The target is an Ig-like C2-type domain of the human cell adhesion molecule CEACAM5.

Target sequence: PKPSISSNNSKPVEDKDAVAFTCEPEAQNTTYLWWVNGQSLPVSPRLQLSNGNRTLTLFNVTRNDARAYVCGIQNSVSANRSDPVTLD

Starting antibody Fv, numbered sequentially along each chain: VH: QVQLQQSGPRLVRPSQTLSLTCAISGDSITNEYYHWSWIRQSPSRGLEWLGRTYAYGGGRNDYAVSVKSRITVNPDTSRNQFTLQLNSVTPEDTALYYCARAGYLDLKSGTLTVQYWGQGTLVTVSS VL: QSALTQPASVSGSPGQSITISCTGTSSDVGSLDYLNWYQQHPDKAPKVLLYEVSKRPSGVSSRFSGSKSGNTASLTISGLQAEDQADYHCSSEDFPFKPVFGGGTKLTVL

Every structure and outcome here is a computed prediction, with nothing measured in a lab.

Evaluate heavy-chain Y54F: is the predicted binder better, worse, or equivalent?

Result: Worse. The tyrosine rests against target Q39 and hydrogen-bonds to target S40. Phenylalanine lacks the hydroxyl for that bond, a plausible cause, although the mutant has no reliable pose to check.

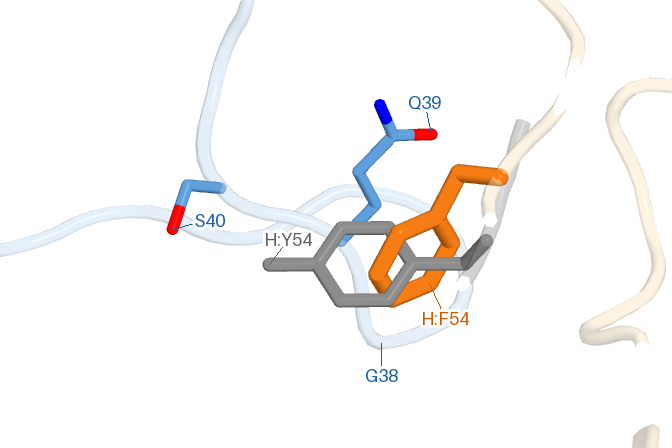
Heavy-chain Y54F, with the old side chain gray, the new one orange, and target G38, Q39 and S40 blue. Throughout, dashed lines are the polar contacts of just the one model drawn; the description keeps to bonds found in a majority of the models.

Would you say heavy-chain Y54H pushes predicted affinity up or down?

Result: Down. Histidine can form hydrogen bonds, but it may be too short to reach target S40 as tyrosine does. The modelled complex is too uncertain to confirm this.

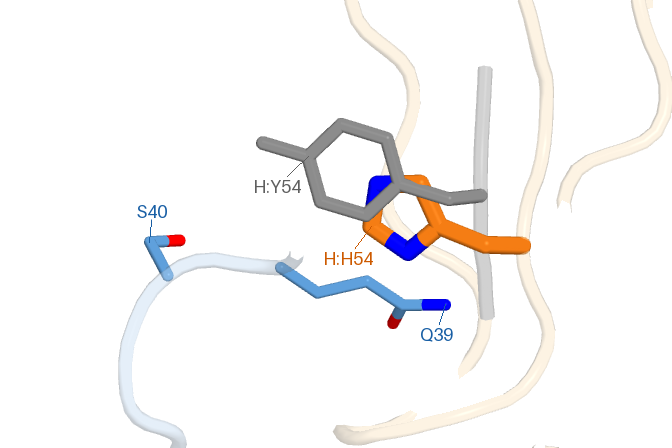
Heavy-chain Y54H beside target Q39 and S40.

Is the light-chain F97P mutant expected to bind worse than the reference, the best design so far?

Result: Yes, far worse. The phenylalanine lies against target W35, G38, V70 and R81. Proline removes that ring and constrains the backbone, either of which could explain why no convincing pose emerges.

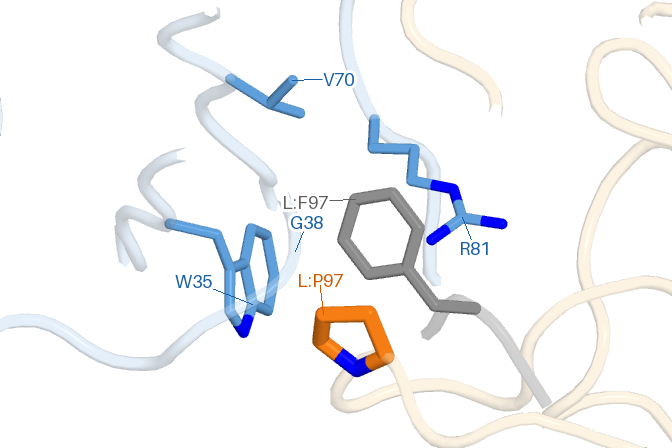
Light-chain F97P with target W35, G38, V70 and R81.

Does light-chain Y34I make a better, worse, or equivalent predicted binder?

Result: Worse. The tyrosine hydrogen-bonds to the target's K2, D83 and R81 backbone, and also leans on R81. The mutant cannot be placed with confidence, but isoleucine's nonpolar side chain probably suits this charged patch poorly.

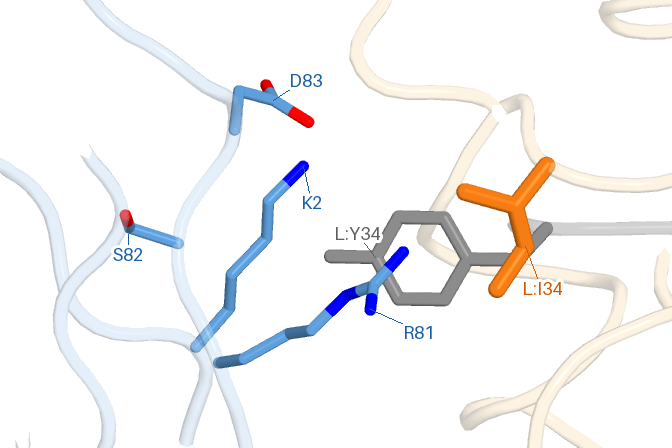
Light-chain Y34I near target K2, R81, S82 and D83.

Which way does light-chain P96F move modelled affinity?

Result: Up, and this mutant becomes the reference. Proline sat against target W35, whereas phenylalanine only grazes target L33, W35, Q74 and R81. The benefit may come through its neighbours in CDR-L3: light-chain E93 now presses against target R81, light-chain D94 makes a backbone hydrogen bond to that arginine, and light-chain F95 reaches target G72. These gains apparently outweigh the lost hydrogen bonds from the heavy-chain G110 backbone to target R81 and from light-chain Y34 to the same arginine's backbone.

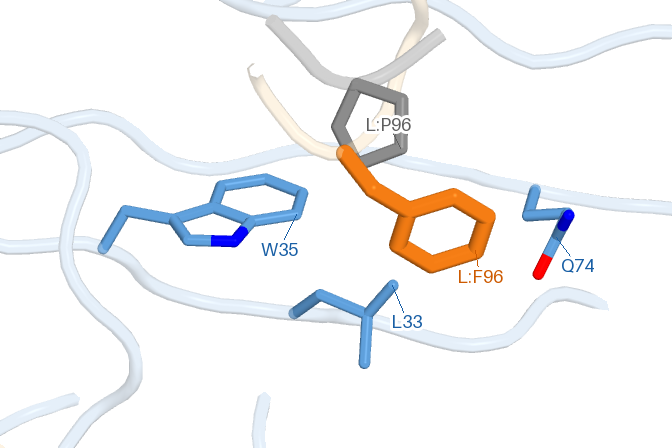
Light-chain P96F beside target L33, W35 and Q74.

Does heavy-chain D106E fall below the reference in predicted binding?

Result: No, they're comparable. Neither side chain keeps a steady contact with the target, so lengthening it while preserving its charge probably changes little.

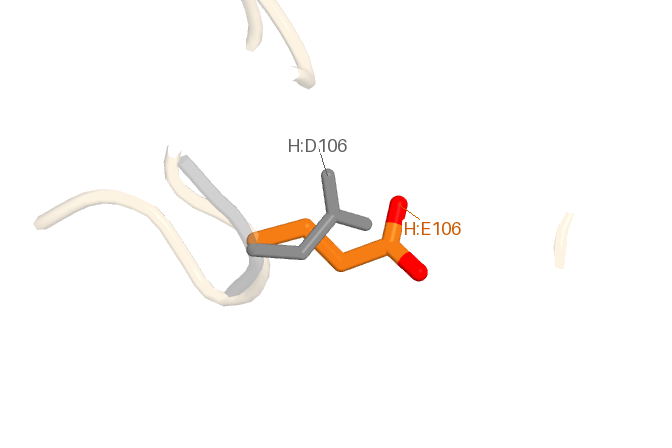
Heavy-chain D106E, with no target residue close enough to draw.

Weigh up heavy-chain Y104S: is computed binding better, worse, or equivalent?

Result: Equivalent, so tyrosine stays. Serine gives up the ring's contacts with target N37 and A68. Among other shifts, heavy-chain H35 loses its hydrogen bond to the target G38 backbone, while light-chain Y34 meets target P84. The contacts don't explain why the losses cost so little.

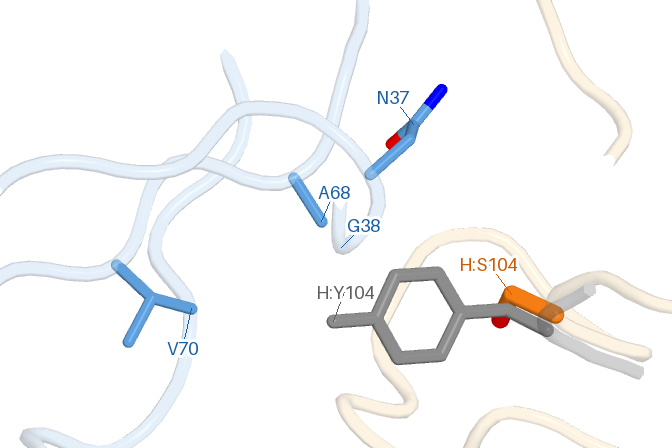
Heavy-chain Y104S near target N37, G38, A68 and V70.

What's your guess for light-chain F95N: predicted affinity up or down?

Result: Down, by a lot. The phenylalanine spreads across target L33, W35, G72, Q74, A79, N80 and R81, and its backbone hydrogen-bonds to that arginine. A small, polar asparagine presumably cannot cover this stretch of sheet, and the mutant has no dependable pose.

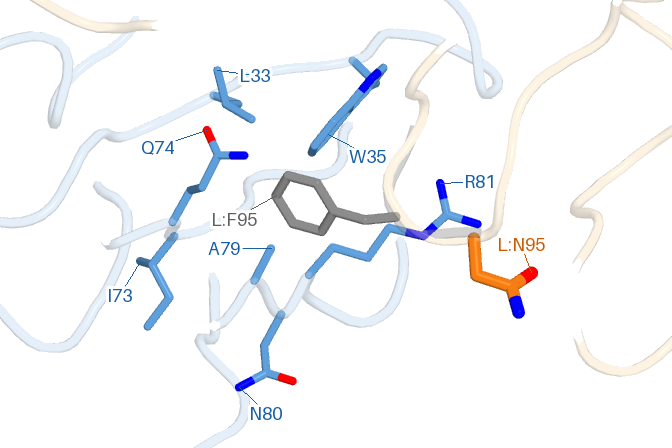
Light-chain F95N with target residues including L33, W35, A79 and R81.

Is heavy-chain A55S predicted to bind more weakly than the reference?

Result: No, about the same. Alanine and serine both just brush target Q39. Heavy-chain R60 gains hydrogen bonds to target S40, with no evident benefit.

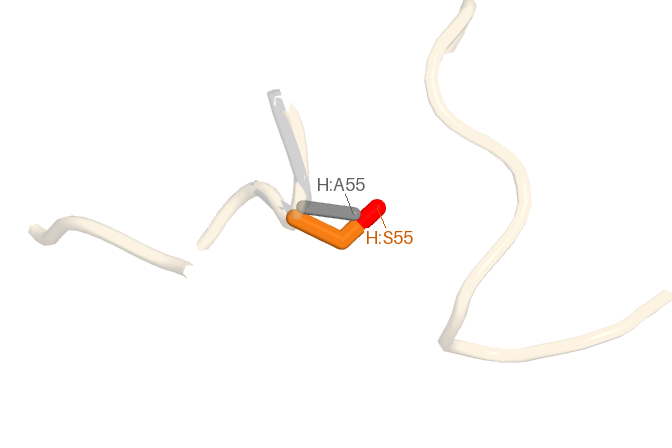
Heavy-chain A55S, with no target residue within drawing range.

Evaluate heavy-chain Y54S: a better, worse, or equivalent binder in the prediction?

Result: Equivalent. Serine keeps contact with target Q39 but loses the hydrogen bonds to target S40. Heavy-chain R60 now bonds to that residue and touches target P42, which may compensate. Phenylalanine and histidine fared worse here, but were tried before light-chain P96F, so the comparison is imperfect.

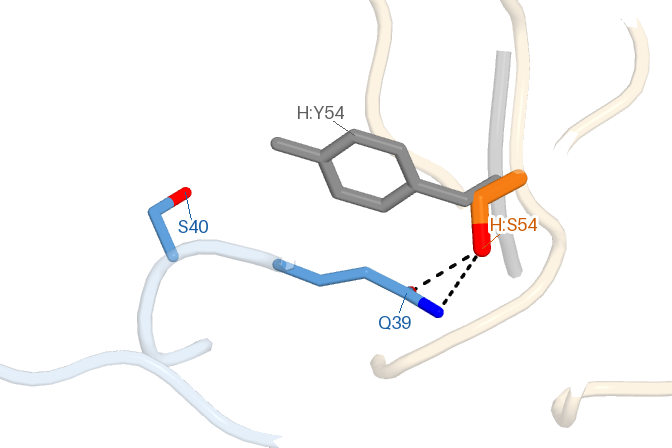
Heavy-chain Y54S beside target Q39 and S40.

Do you think light-chain E93R raises or lowers expected affinity?

Result: It lowers it sharply. Glutamate lies against target R81 and forms a salt bridge with it. The replacement likely turns attraction into repulsion, though there is no trustworthy pose to inspect.

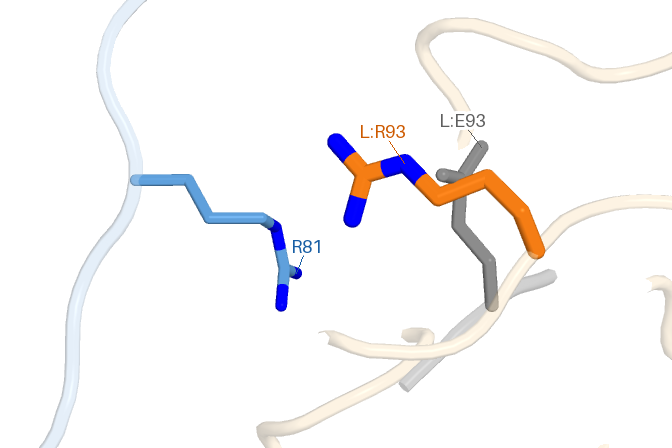
Light-chain E93R and target R81.

Is modelled binding worse for heavy-chain Y34A than for the reference?

Result: No, they're comparable. Both residues only skim target Q39, suggesting that the ring contributes little. Heavy-chain H35 loses its hydrogen bond to the target G38 backbone without apparent cost.

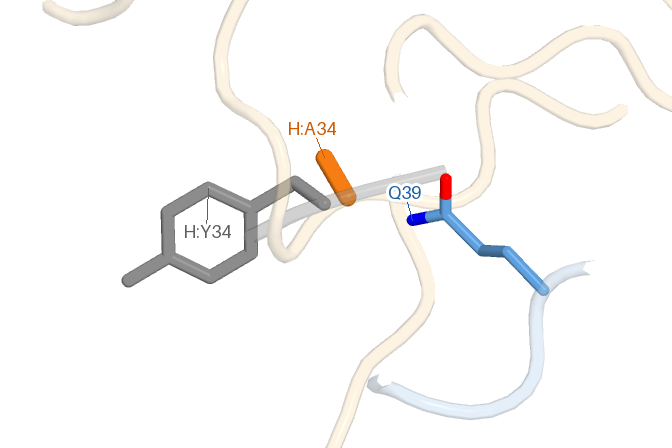
Heavy-chain Y34A near target Q39.

Consider heavy-chain L112F: is predicted binding stronger, weaker, or equivalent?

Result: Equivalent. Phenylalanine settles against target N37 and G38, which leucine hardly reached. However, heavy-chain Y56 loses its packing against target V36 and Q39, and heavy-chain R60 loses a hydrogen bond to the target L41 backbone. The gains and losses may cancel.

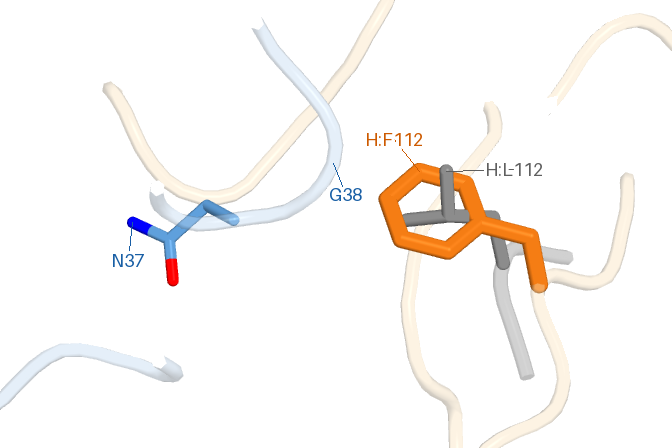
Heavy-chain L112F beside target N37 and G38.

Does light-chain F95Y send computed affinity up or down?

Result: Neither direction, it seems. Tyrosine keeps all of phenylalanine's contacts, so the sheet appears to accept either ring. Heavy-chain Y56 gains a hydrogen bond to target R67 and light-chain F96 closes on target L33, but the reference is unchanged.

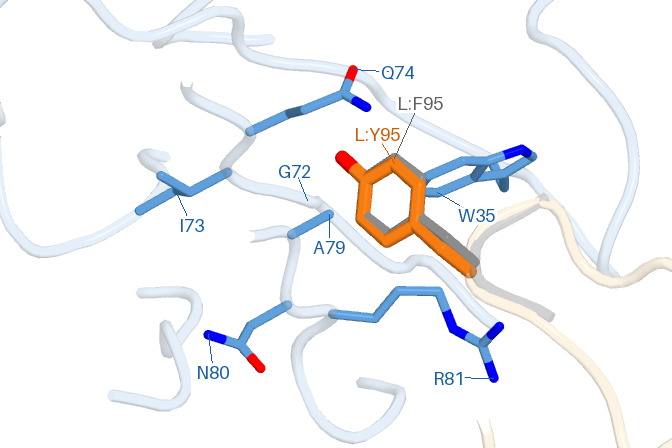
Light-chain F95Y with target residues including W35, Q74, A79 and R81.

Is light-chain Y34R expected to be a poorer binder than the reference?

Result: No, they're similar. In this reference, tyrosine only lightly touches target K2, R81, S82 and D83. Arginine forms a salt bridge with target D83 but sits near the positive target K2 and R81, which probably offsets it. Together with the earlier isoleucine mutant, this hints that the site prefers a side chain with a polar tip.

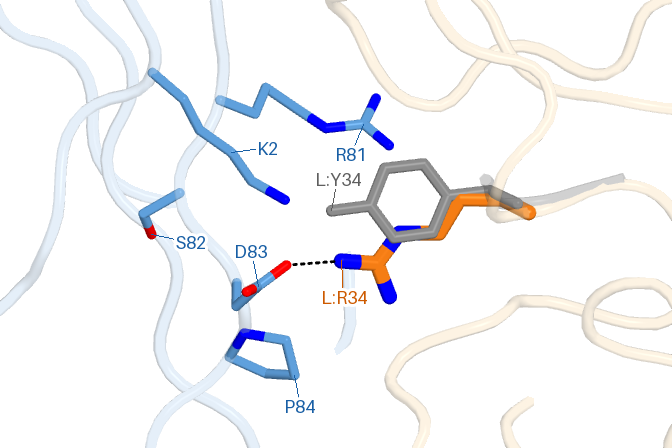
Light-chain Y34R near target K2, R81, S82, D83 and P84.

How about light-chain F95I: better, worse, or equivalent in predicted binding?

Result: Worse. Isoleucine still packs against target W35, A79 and N80, but loses target L33, G72, Q74 and R81, along with the backbone hydrogen bond. New contacts from heavy-chain G110 to target R81 and light-chain F96 to target W35 don't rescue it. With tyrosine tolerated and asparagine far worse, the position seems to need the breadth of an aromatic ring as well as hydrophobicity.

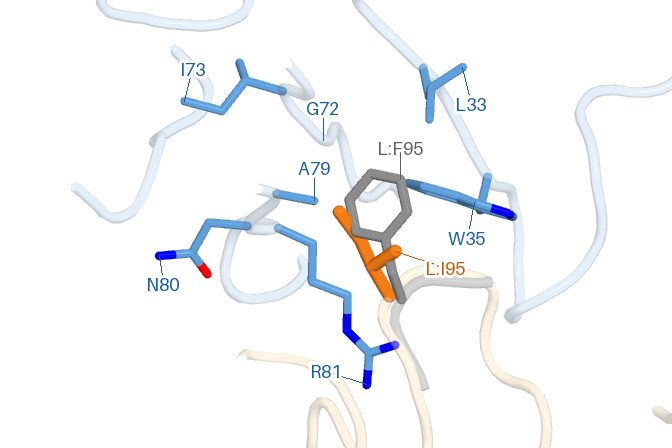
Light-chain F95I with target residues including L33, W35, A79 and N80.

I'd welcome your opinion: does heavy-chain Y104F push predicted affinity up or down?

Result: Up, and the replacement is kept. The ring holds its contacts with target N37 and A68 and adds target G38. Dropping the hydroxyl may let it sit more snugly. If that hydroxyl was cancelling the ring's benefit, it would also explain why serine matched tyrosine.

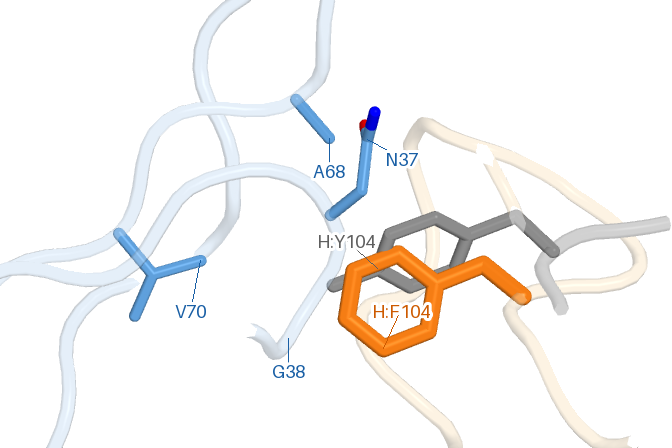
Heavy-chain Y104F near target N37, G38, A68 and V70.

The best design overall carries light-chain P96F / heavy-chain Y104F. It is predicted to bind far better than the starting antibody, with a confidently modelled interface.

Final sequence: VH: QVQLQQSGPRLVRPSQTLSLTCAISGDSITNEYYHWSWIRQSPSRGLEWLGRTYAYGGGRNDYAVSVKSRITVNPDTSRNQFTLQLNSVTPEDTALYYCARAGFLDLKSGTLTVQYWGQGTLVTVSS VL: QSALTQPASVSGSPGQSITISCTGTSSDVGSLDYLNWYQQHPDKAPKVLLYEVSKRPSGVSSRFSGSKSGNTASLTISGLQAEDQADYHCSSEDFFFKPVFGGGTKLTVL

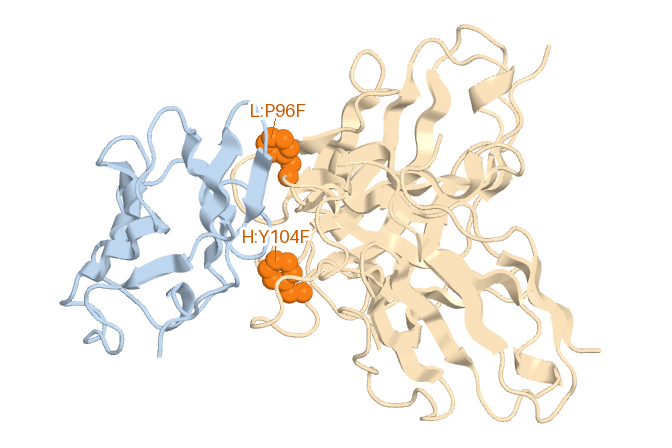
The final complex, with the target pale blue, the binder pale orange and the replaced side chains as orange spheres.

So what does this target want from a binder? The predictions favor aromatic rings on the sheet around target W35, with phenylalanine or tyrosine at light-chain 95 and phenylalanine at light-chain 97. They also favor glutamate at light-chain 93 to pair with target R81, and phenylalanine over proline at light-chain 96, apparently for its effect on the surrounding loop. Light-chain 34, facing mixed charges, accepts tyrosine or arginine.

Along the target loop from N37 to P42, the predictions favor phenylalanine at heavy-chain 104 and accept tyrosine or serine at heavy-chain 54. Heavy-chain E32 and H35 also hydrogen-bond to this loop, and the glutamate forms a salt bridge with target R67, but neither was varied, so their importance is untested.

The replacements to avoid most, by these predictions, are proline at light-chain 97, asparagine at light-chain 95 and a charge reversal at light-chain 93. Isoleucine at light-chain 34 or 95 and phenylalanine or histidine at heavy-chain 54 are also disfavored.